# A nanobody against Enquatrovirus gene product 8, mutant by mutant

The starting design is a 120-residue nanobody modelled against gene product 8 of Enquatrovirus, where it sits across a helix and the neighbouring strands.

Target sequence: MEQLNYGYKIKRNQVRGSWLFLVYGKPIYELHRGEKSKTYYVTHIATGKTPACAGLLRDAIMKACMLEGLL

Starting binder sequence: QVQLVESGGGLVQAGGSLRLSCAASGFTASTNVMGWYRQAPGKQRELVAAILSDGSTEYADFVEGRFTISRGNAKNTVYLQMNSLSVEDTAVYYCATVVLRGLGVLYIYWGQGTQVTVSS

The predicted pose of the binder on its target:
């Protein structure tokens, strides 16, 4: 069994009320919940595009991992 | 501690079927996100199928409706039903999950893999 931990982290962005997906300390995605929807949007910070969304935070985290090729 | 154990691989003729299993332990399995990946020699590991914590599923385009990911009744086992297999499906198949630990740290766990070999 193999375990990988390269400093992949989820951190609360208290200013925006969202979550940051960090890779080696660099925020790559912002995960934010729509105000009228229960959907978490996965927004790529550098481009502003939203390639994924999910109904639960942990599923949005999974999709960020998949987009980064970690999973 | 998290353990993932794949089983169900083997040799099968083209057009045949296999059912892969991934037994998960060492964490609260009812909330785990599970994925199946494969790696053929000389190729990069690629997503095959994923089942999310809300029960929804996602598949790679090459699956073309031939494979189905599902959870067992206890939700600590994940299956990949593989139908209409072709030689191009020959690979080592891995299951994987992501676990969120303290301080927001993500751990990615991989099983050791199970070989699927499709003969023509």
């Amino acid at each position: 069994m193999e375990q990988l931990n390269y400093g992949y982290k989820i951190k609360r962005n208290q200013v925006r009320g969202s979550w940051l997906f960090l890779v080696y300390g660099k925020p790559i995605y912002e995960l934010h919940r729509g105000e009228k929807s229960k959907t978490y949007y996965v927004t790529h910070i550098a481009t502003g595009k939203t390639p994924a969304c999910a109904g639960l935070l942990r599923d949005a985290i999974m999709k960020a991992c998949m987009l980064e090729g970690l999973l | 501690q998290v353990q993932l154990v794949e089983s169900g691989g083997g040799l099968v003729q083209a057009g045949g079927s296999l059912r892969l299993s991934c037994a998960a332990s060492g964490f609260t399995a009812s909330t785990n996100v599970m994925g199946w990946y494969r790696q053929a020699p000389g190729k990069q590991r690629e997503l095959v199928a994923a089942i999310l914590s809300d029960g929804s599923t996602e598949y790679a385009d090459f699956v073309e409706g031939r494979f189905t990911i599902s959870r067992g009744n206890a939700k600590n086992t994940v299956y990949l039903q593989m139908n209409s297999l072709s030689v191009e499906d020959t690979a080592v198949y891995y299951c994987a999950t992501v676990v969120l630990r303290g301080l927001g740290v993500l751990y990615i766990y991989w099983g050791q893999g199970t070989q699927v070999t499709v003969s023509s």

On the helix, the binder's CDR2 residues L52, S53 and D54 gather around target D59, and its E58 forms a salt bridge with target K63. Binder V33 and L47 cover target M62 and M66, respectively. CDR3 pairs backbone to backbone with the target strand at Y8 and I10, while framework residues Y37 and W110 meet the target's terminal L71.

All structures and outcomes here are computed rather than measured, with each effect judged by comparing predicted interfaces. Each mutant is made from the best design so far, which we call the parent sequence.

## 1. Positions 54, 58 and 108

This mutant changes D to H at position 54, E to W at position 58 and I to Y at position 108. In the parent sequence, the D54 backbone hydrogen bonds to target D59, E58 pairs with target K63, and I108 rests on target Y8 and L70.

Carrying these substitutions, the binder is predicted to bind worse than the parent sequence. It cannot be placed reliably, so there are no new contacts to read. Added bulk or the missing salt bridge could be responsible.

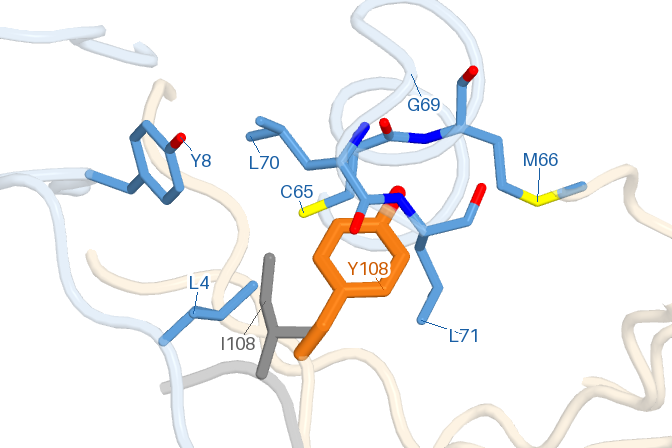
I to Y at position 108, overlaid on the parent's pose near target Y8, L70 and L71, with the old side chain gray, the new one orange and target residues blue. Throughout, dashed lines are the polar contacts of just the one model drawn; the text goes by what most predictions agree on, which may be fewer bonds.

## 2. Positions 31 and 106

Here we have T to N at position 31 and L to F at position 106. T31 only grazes target R58, whereas L106 pairs its backbone with target Y8 and nestles among target Y8, I10, F21 and I61.

With both changes, the modelled grip is about the same, and the parent sequence stays. The N31 backbone bonds to target R58. F106 keeps the hydrophobic neighbours and adds target K9 and C65, but loses the backbone pairing. Gains and losses may simply cancel.

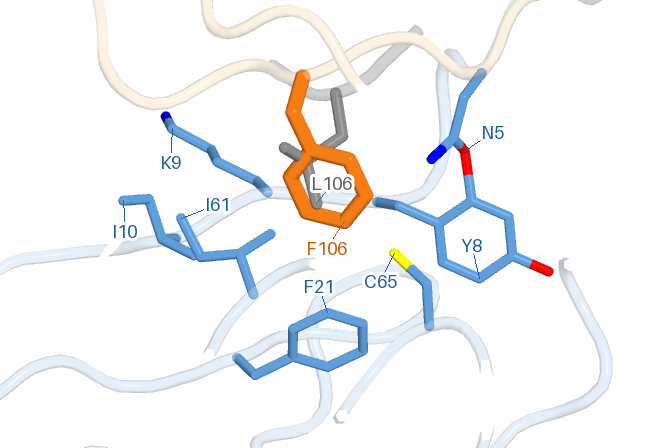
L to F at position 106, among target Y8, I10, F21, I61 and C65.

## 3. Positions 53 and 109

The substitutions are S to M at position 53 and Y to K at position 109. S53 lies against target R58 and bonds to target D59 through both backbone and hydroxyl. Y109 brushes the target's N-terminus.

This pair within the binding region disfavors predicted binding and is dropped. The pose becomes uncertain. Methionine cannot replace the serine's hydroxyl bond, a plausible cost, although the lysine may also contribute.

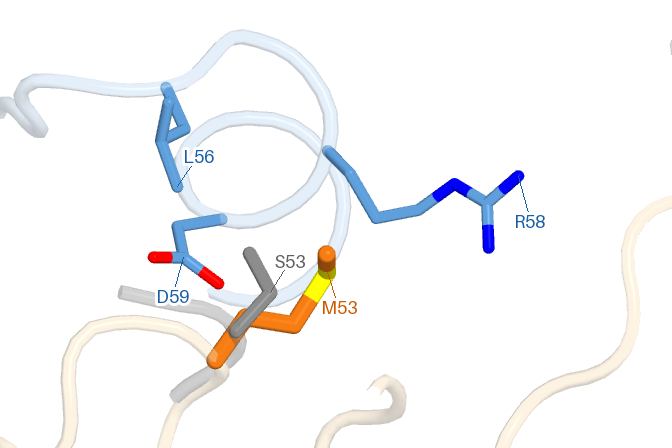
S to M at position 53, beside target L56, R58 and D59.

## 4. Positions 33, 52 and 53

This mutant combines V to E at position 33, L to D at position 52 and S to K at position 53. All face the target helix: V33 touches its M62, L52 its D59, and S53 its R58 and D59.

The computed effect on binding is strongly unfavorable, and no dependable pose emerges. The chemistry suggests why, since one new carboxylate would face a methionine and the other an aspartate, while the serine hydroxyl disappears.

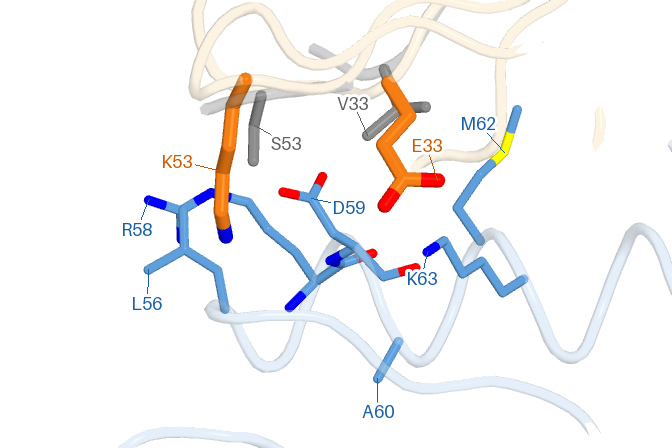
V to E at position 33 and S to K at position 53, overlaid on the parent's pose near target R58, D59 and M62.

## 5. Positions 53 and 58

S to K at position 53 now comes with E to D at position 58. The original residues hydrogen bond to target D59 and pair with target K63, respectively.

Carrying the two, the binder is expected to bind worse than the parent sequence, and its placement is unresolved. A lysine near target D59 looks attractive on charge alone, but it is probably too long to stand in for serine. The shorter aspartate may also struggle to reach target K63.

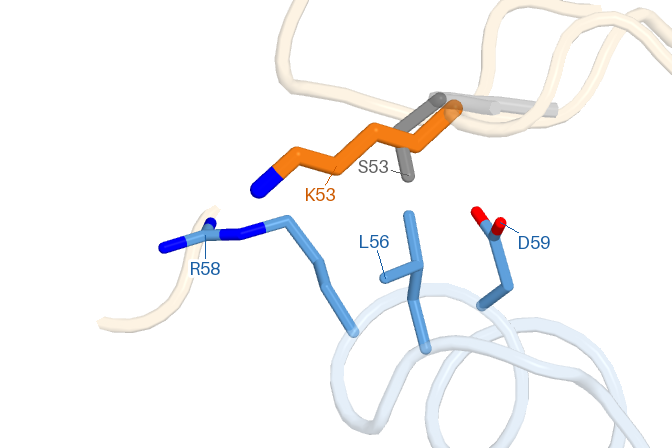
S to K at position 53, with target L56, R58 and D59.

## 6. Positions 52, 104 and 109

Next come L to F at position 52, G to N at position 104 and Y to N at position 109. L52 leans on target D59, G104 pairs its backbone with target I10, and Y109 skims target M1 to Q3.

With these substitutions, the binder is predicted to grip the target better, and this becomes the parent sequence. F52 spans target D59, K63 and M66, N104 bonds to the backbone of target I10, and N109 contacts target M1. The pose shifts, bringing binder A50 onto target M66 while binder Y37 loses its bond to target L71. Broader coverage of the helix by the ring is a likely benefit, though this mutant does not isolate it.

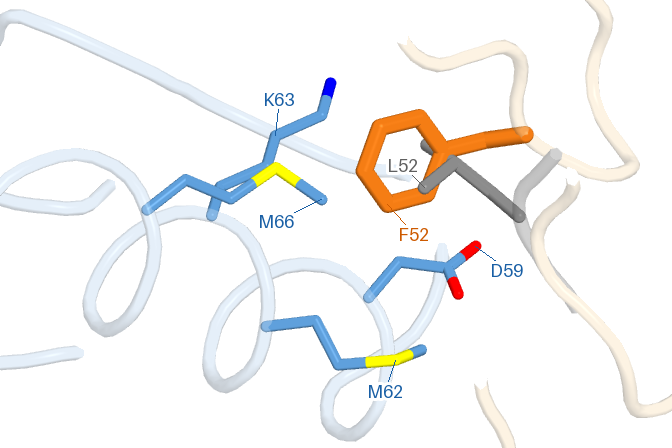
L to F at position 52, against target D59, M62, K63 and M66.

## 7. Positions 98 and 100

In CDR3, we change V to S at position 98 and L to Q at position 100. V98 currently contacts target M62 and L71, and L100 contacts target R58 and I61.

Together these substitutions disfavor binding in the model. S98 hardly reaches the valine's partners, and Q100 lies on target R58 and M62, away from I61. CDR2 gains hydrogen bonds, but apparently too little to repay the lost hydrophobic packing.

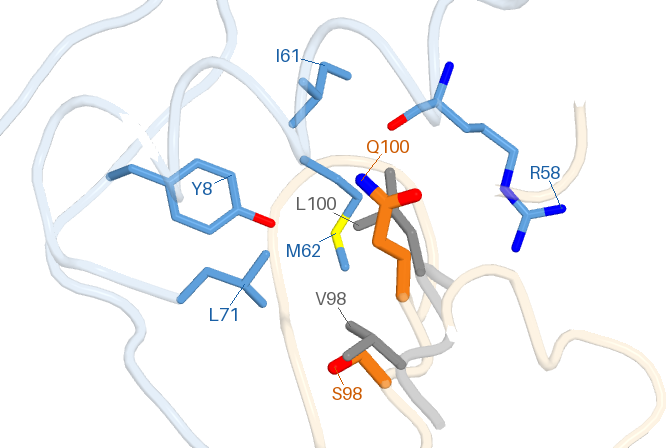
V to S at position 98 and L to Q at position 100, near target R58, I61, M62 and L71.

## 8. Position 54

The only substitution is D to T at position 54. In the parent sequence, this aspartate sits close to target D59, one negative charge beside another.

For predicted binding, the change is strongly unfavorable, and the binder has no well-defined placement. One would expect removing the repulsion to help, so the contacts do not explain this. Perhaps aspartate supports the CDR2 turn in a way that branched threonine cannot.

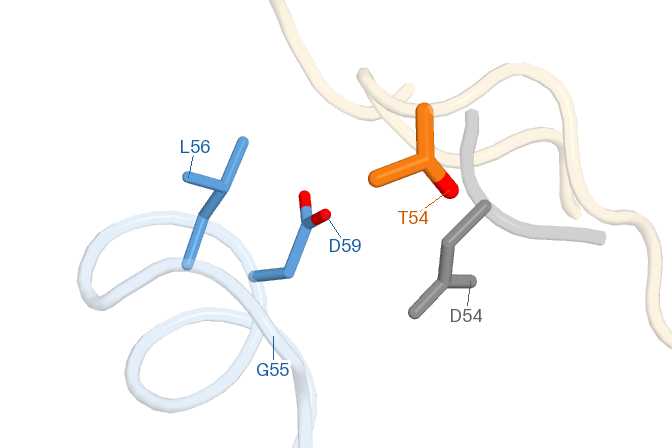
D to T at position 54, beside target G55, L56 and D59.

## 9. Positions 103, 104 and 106

This mutant has L to T at position 103, N to T at position 104 and L to W at position 106. In the current pose, L103 covers target I10, W19 and I61, and N104 bonds to target I10. L106 pairs with the backbone of target L4 and touches target Y6, Y8, M62 and C65.

Carrying all three, the binder is computed to bind worse than the parent sequence. The pose shifts, with W106 pairing with target I10 and occupying roughly the former site of binder L103. Both threonines make only glancing contact, and CDR2 loses contacts with target K63 and M66. The rearrangement seems to cost more than the tryptophan recovers.

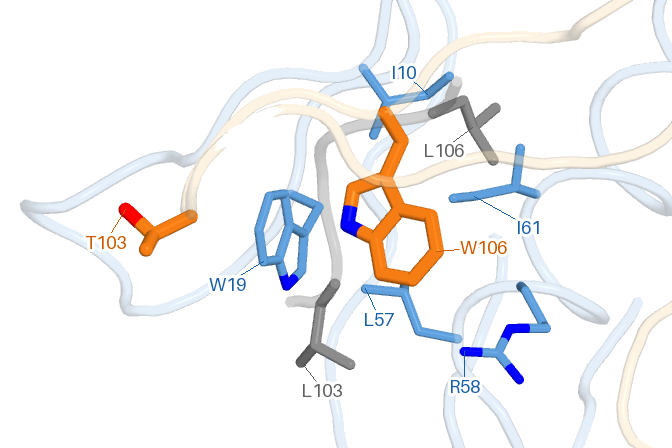
L to W at position 106 and L to T at position 103, with the parent overlaid on the new pose near target I10, W19, L57 and I61.

## 10. Position 33

In CDR1, we change V to P at position 33, where the valine rests on target M62.

With proline, the binder's predicted grip improves, and the mutant becomes the parent sequence. P33 touches both target R58 and M62. The pose shifts so that binder S53 regains its backbone bond to target D59 and binder V98 reaches target I61 and C65, although some contacts with target K63 and M66 go. The compact ring may fit the helix better while also restraining the loop.

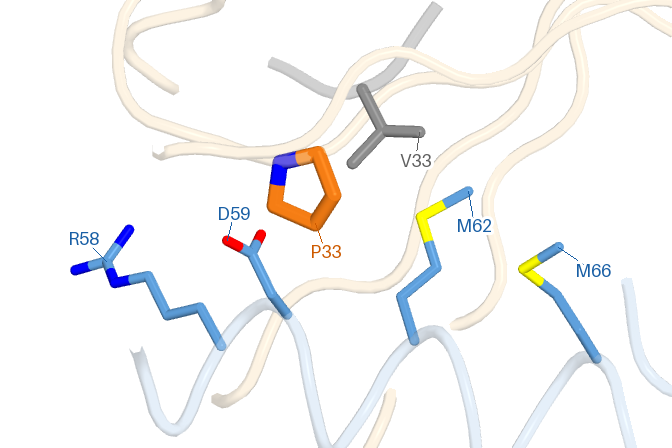
V to P at position 33, facing target R58, D59, M62 and M66.

## 11. Position 103

The substitution is L to G at position 103. In the present pose, the leucine has no consistent partner on the target.

This change within CDR3 has a neutral influence on modelled binding and is not kept. G103 skims target I10 and W19, and binder L100 picks up target I10. The leucine side chain appears dispensable in this arrangement.

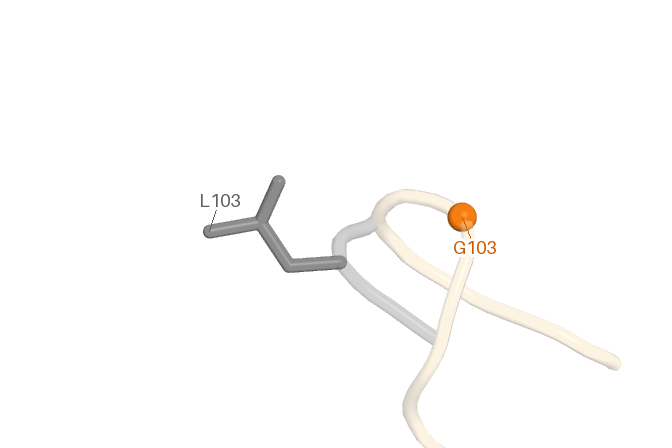
L to G at position 103, with no target residue near enough to be drawn.

## 12. Position 52

Now we change F to H at position 52, where the phenyl ring lies across target D59, K63 and M66.

The predicted effect is strongly unfavorable. H52 still touches target D59 and K63 but loses M66. Since nothing else is substituted, this suggests that the site rewards a large nonpolar surface that reaches the methionine, which a smaller, more polar ring supplies poorly.

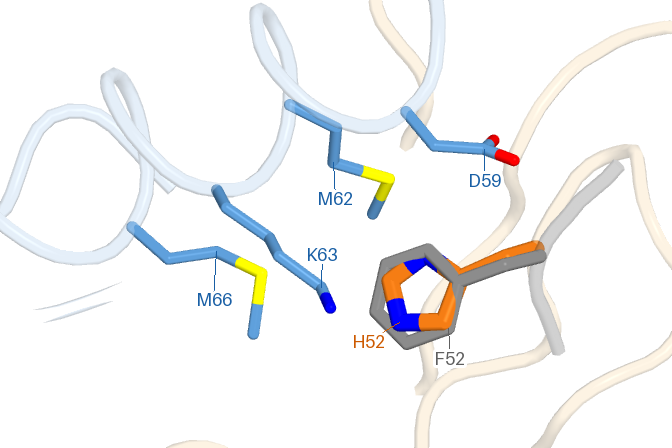
F to H at position 52, with target D59, M62, K63 and M66.

## 13. Positions 35 and 54

This mutant pairs G to D at position 35 with D to K at position 54. G35 is just within reach of target M62, and D54 bonds through its backbone to target D59 despite their like charges.

Carrying this pair, the binder is predicted to bind far worse than the parent sequence, with no trustworthy pose. D35 may bury a charge where there is little room. Lysine offers a complementary charge to target D59, but like threonine it may fail to support the CDR2 turn.

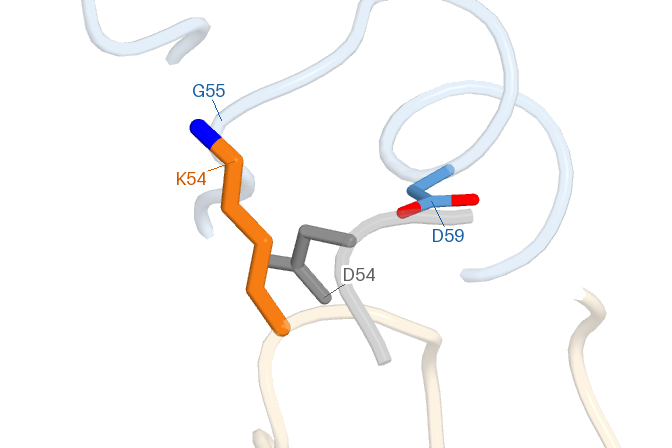
D to K at position 54, near target G55 and D59.

## 14. Positions 52 and 53

Here the substitutions are F to D at position 52 and S to L at position 53. F52 covers target D59, K63 and M66, while S53 hydrogen bonds to target D59.

With these two, the expected grip is far worse, and the model cannot settle on a placement. The likely trouble is that the aromatic surface and the hydroxyl vanish together, while another acid arrives beside target D59.

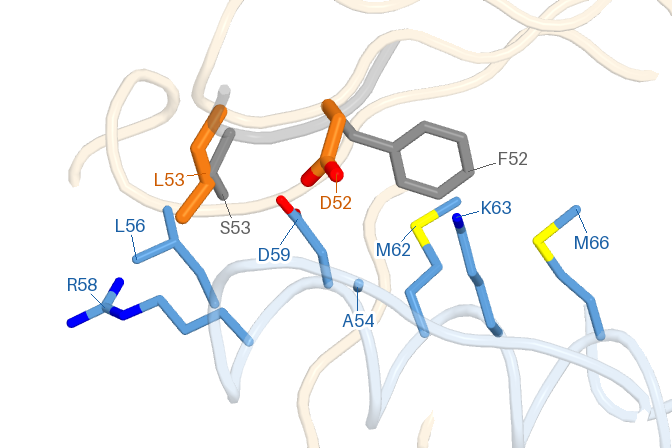
F to D at position 52 and S to L at position 53, overlaid on the parent's pose near target R58, D59, K63 and M66.

## 15. Positions 107 and 109

We change Y to I at position 107 and N to Y at position 109, the latter restoring the starting residue. Y107 rests on target L4, and N109 lightly brushes target M1 to Q3.

These substitutions within the binding region favor predicted binding, and both enter the parent sequence. Y109 settles against target E2, I107 only grazes target Q3 and N5, and binder L100 gains target I10. CDR3 may sit better along the target's N-terminal strand, but neither substitution can be credited alone.

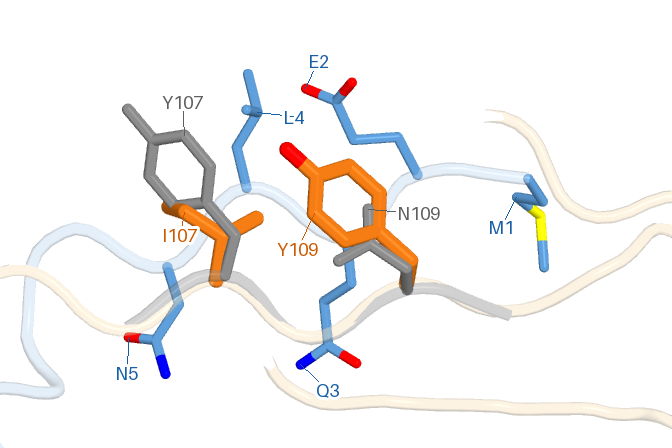
Y to I at position 107 and N to Y at position 109, alongside target M1 to N5.

## 16. Position 105

The substitution is V to M at position 105, where the valine makes marginal contact with target Y8 and K9.

There is essentially no effect on computed binding, so valine stays. M105 also comes near target N5 and Y6 without packing firmly anywhere. The longer side chain seems to find no pocket to fill.

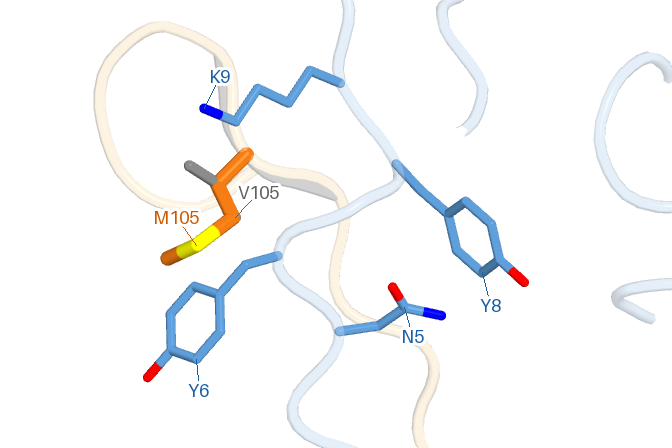
V to M at position 105, near target N5, Y6, Y8 and K9.

## 17. Position 106

L to W at position 106 now appears alone. The leucine pairs its backbone with target Y8 and fits among target Y8, K9, I10, F21 and I61.

Carrying tryptophan, the binder is predicted to bind worse than the parent sequence. W106 keeps a hydrogen bond to target Y8 and lies on target I10, R58 and I61, but no longer reaches F21. Binder S53 and D54 also lose contacts with the helix. The indole is probably too large for a site that accommodates leucine and, in mutant 2, phenylalanine.

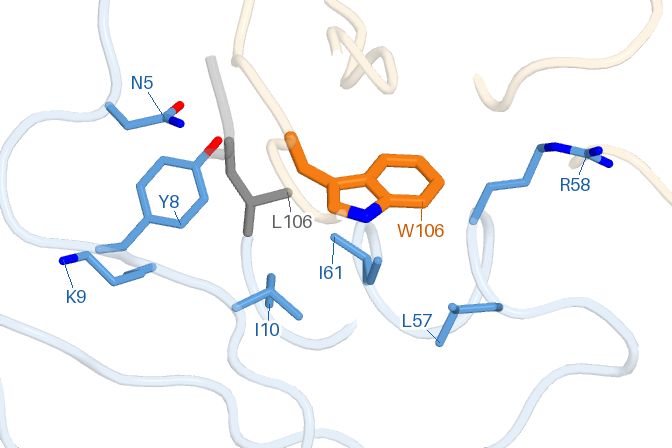
L to W at position 106, among target Y8, I10, R58 and I61.

## 18. Position 33

This mutant changes P to L at position 33. The proline sits against target R58 and M62.

With leucine, the modelled grip is far worse. L33 keeps target M62 but trades target R58 for L71. Binder F52 loses target M62, and binder V98 loses target I61 and C65, although the salt bridge from binder E58 to target K63 returns. The longer side chain may be pushing its neighbours off the helix.

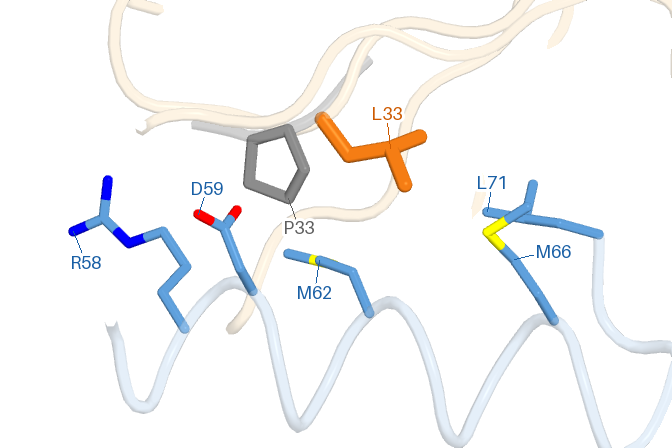
P to L at position 33, with target R58, M62, M66 and L71.

## 19. Position 58

The substitution is E to I at position 58 of the binder. In the parent sequence, this glutamate makes no salt bridge and only brushes target M66.

This change has a neutral influence on predicted binding and is not carried forward. I58 does pack against target M66, but the position seems peripheral in this pose, perhaps because binder L47 and F52 already cover that methionine.

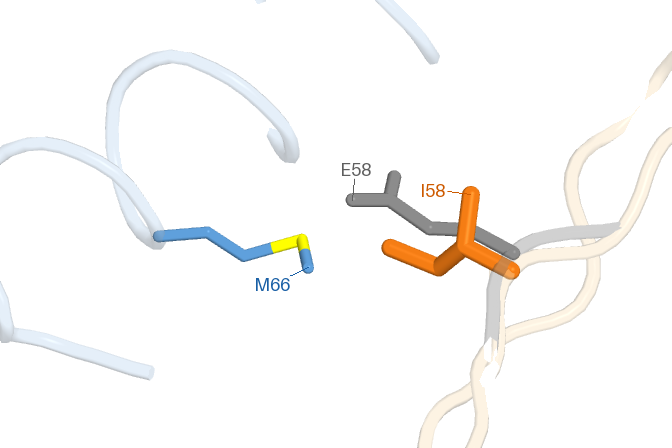
E to I at position 58, beside target M66.

## The resulting design

The best design is mutant 15, which is predicted to bind far better than the start, with moderate confidence in its modelled interface. It differs from the start by V to P at position 33, L to F at position 52, G to N at position 104 and Y to I at position 107.

Final binder sequence: QVQLVESGGGLVQAGGSLRLSCAASGFTASTNPMGWYRQAPGKQRELVAAIFSDGSTEYADFVEGRFTISRGNAKNTVYLQMNSLSVEDTAVYYCATVVLRGLNVLIIYWGQGTQVTVSS

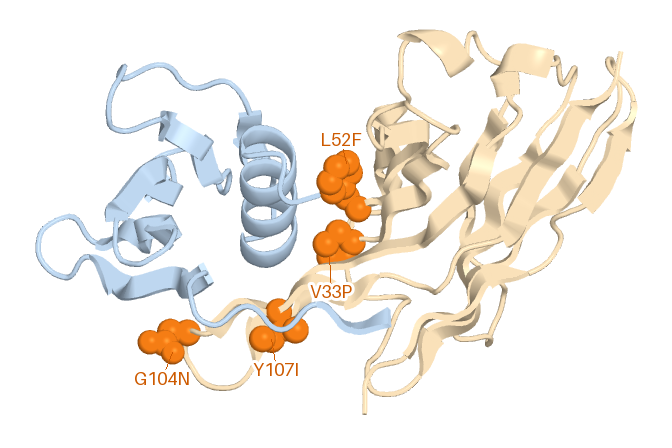
The whole final complex, with the target pale blue, the binder pale orange and the side chains that differ from the start as orange spheres.

## What this target wants from a binder

On the target helix, the predictions favor close, size-matched nonpolar packing. The clearest evidence is for compact proline at binder position 33, against target R58 and M62, and phenylalanine at 52, reaching target M66. Leucine at 33 and histidine at 52 are each very costly. Around target D59, the predictions favor keeping binder S53 and D54. Every mutant with a larger residue at 53 fares worse, though always alongside other substitutions, and no tested replacement of D54 helps despite the apparent charge clash.

Along the target strands, the favored design pairs the backbones of binder residues 104, 106, 108 and 110 with target I10, Y8, Q3 and M1. Leucine at 106 suits the hydrophobic site between strand and helix, where phenylalanine appears tolerated and tryptophan is best avoided. Binder V98 and L100 extend that packing, and making both polar weakens predicted binding.

Binder positions 58, 103 and 105 each accept a substitution with little computed effect. The predictions argue against adding acids at 33, 35 or 52, although those appear only in combinations, and they favor keeping that face nonpolar and fitted closely to the helix.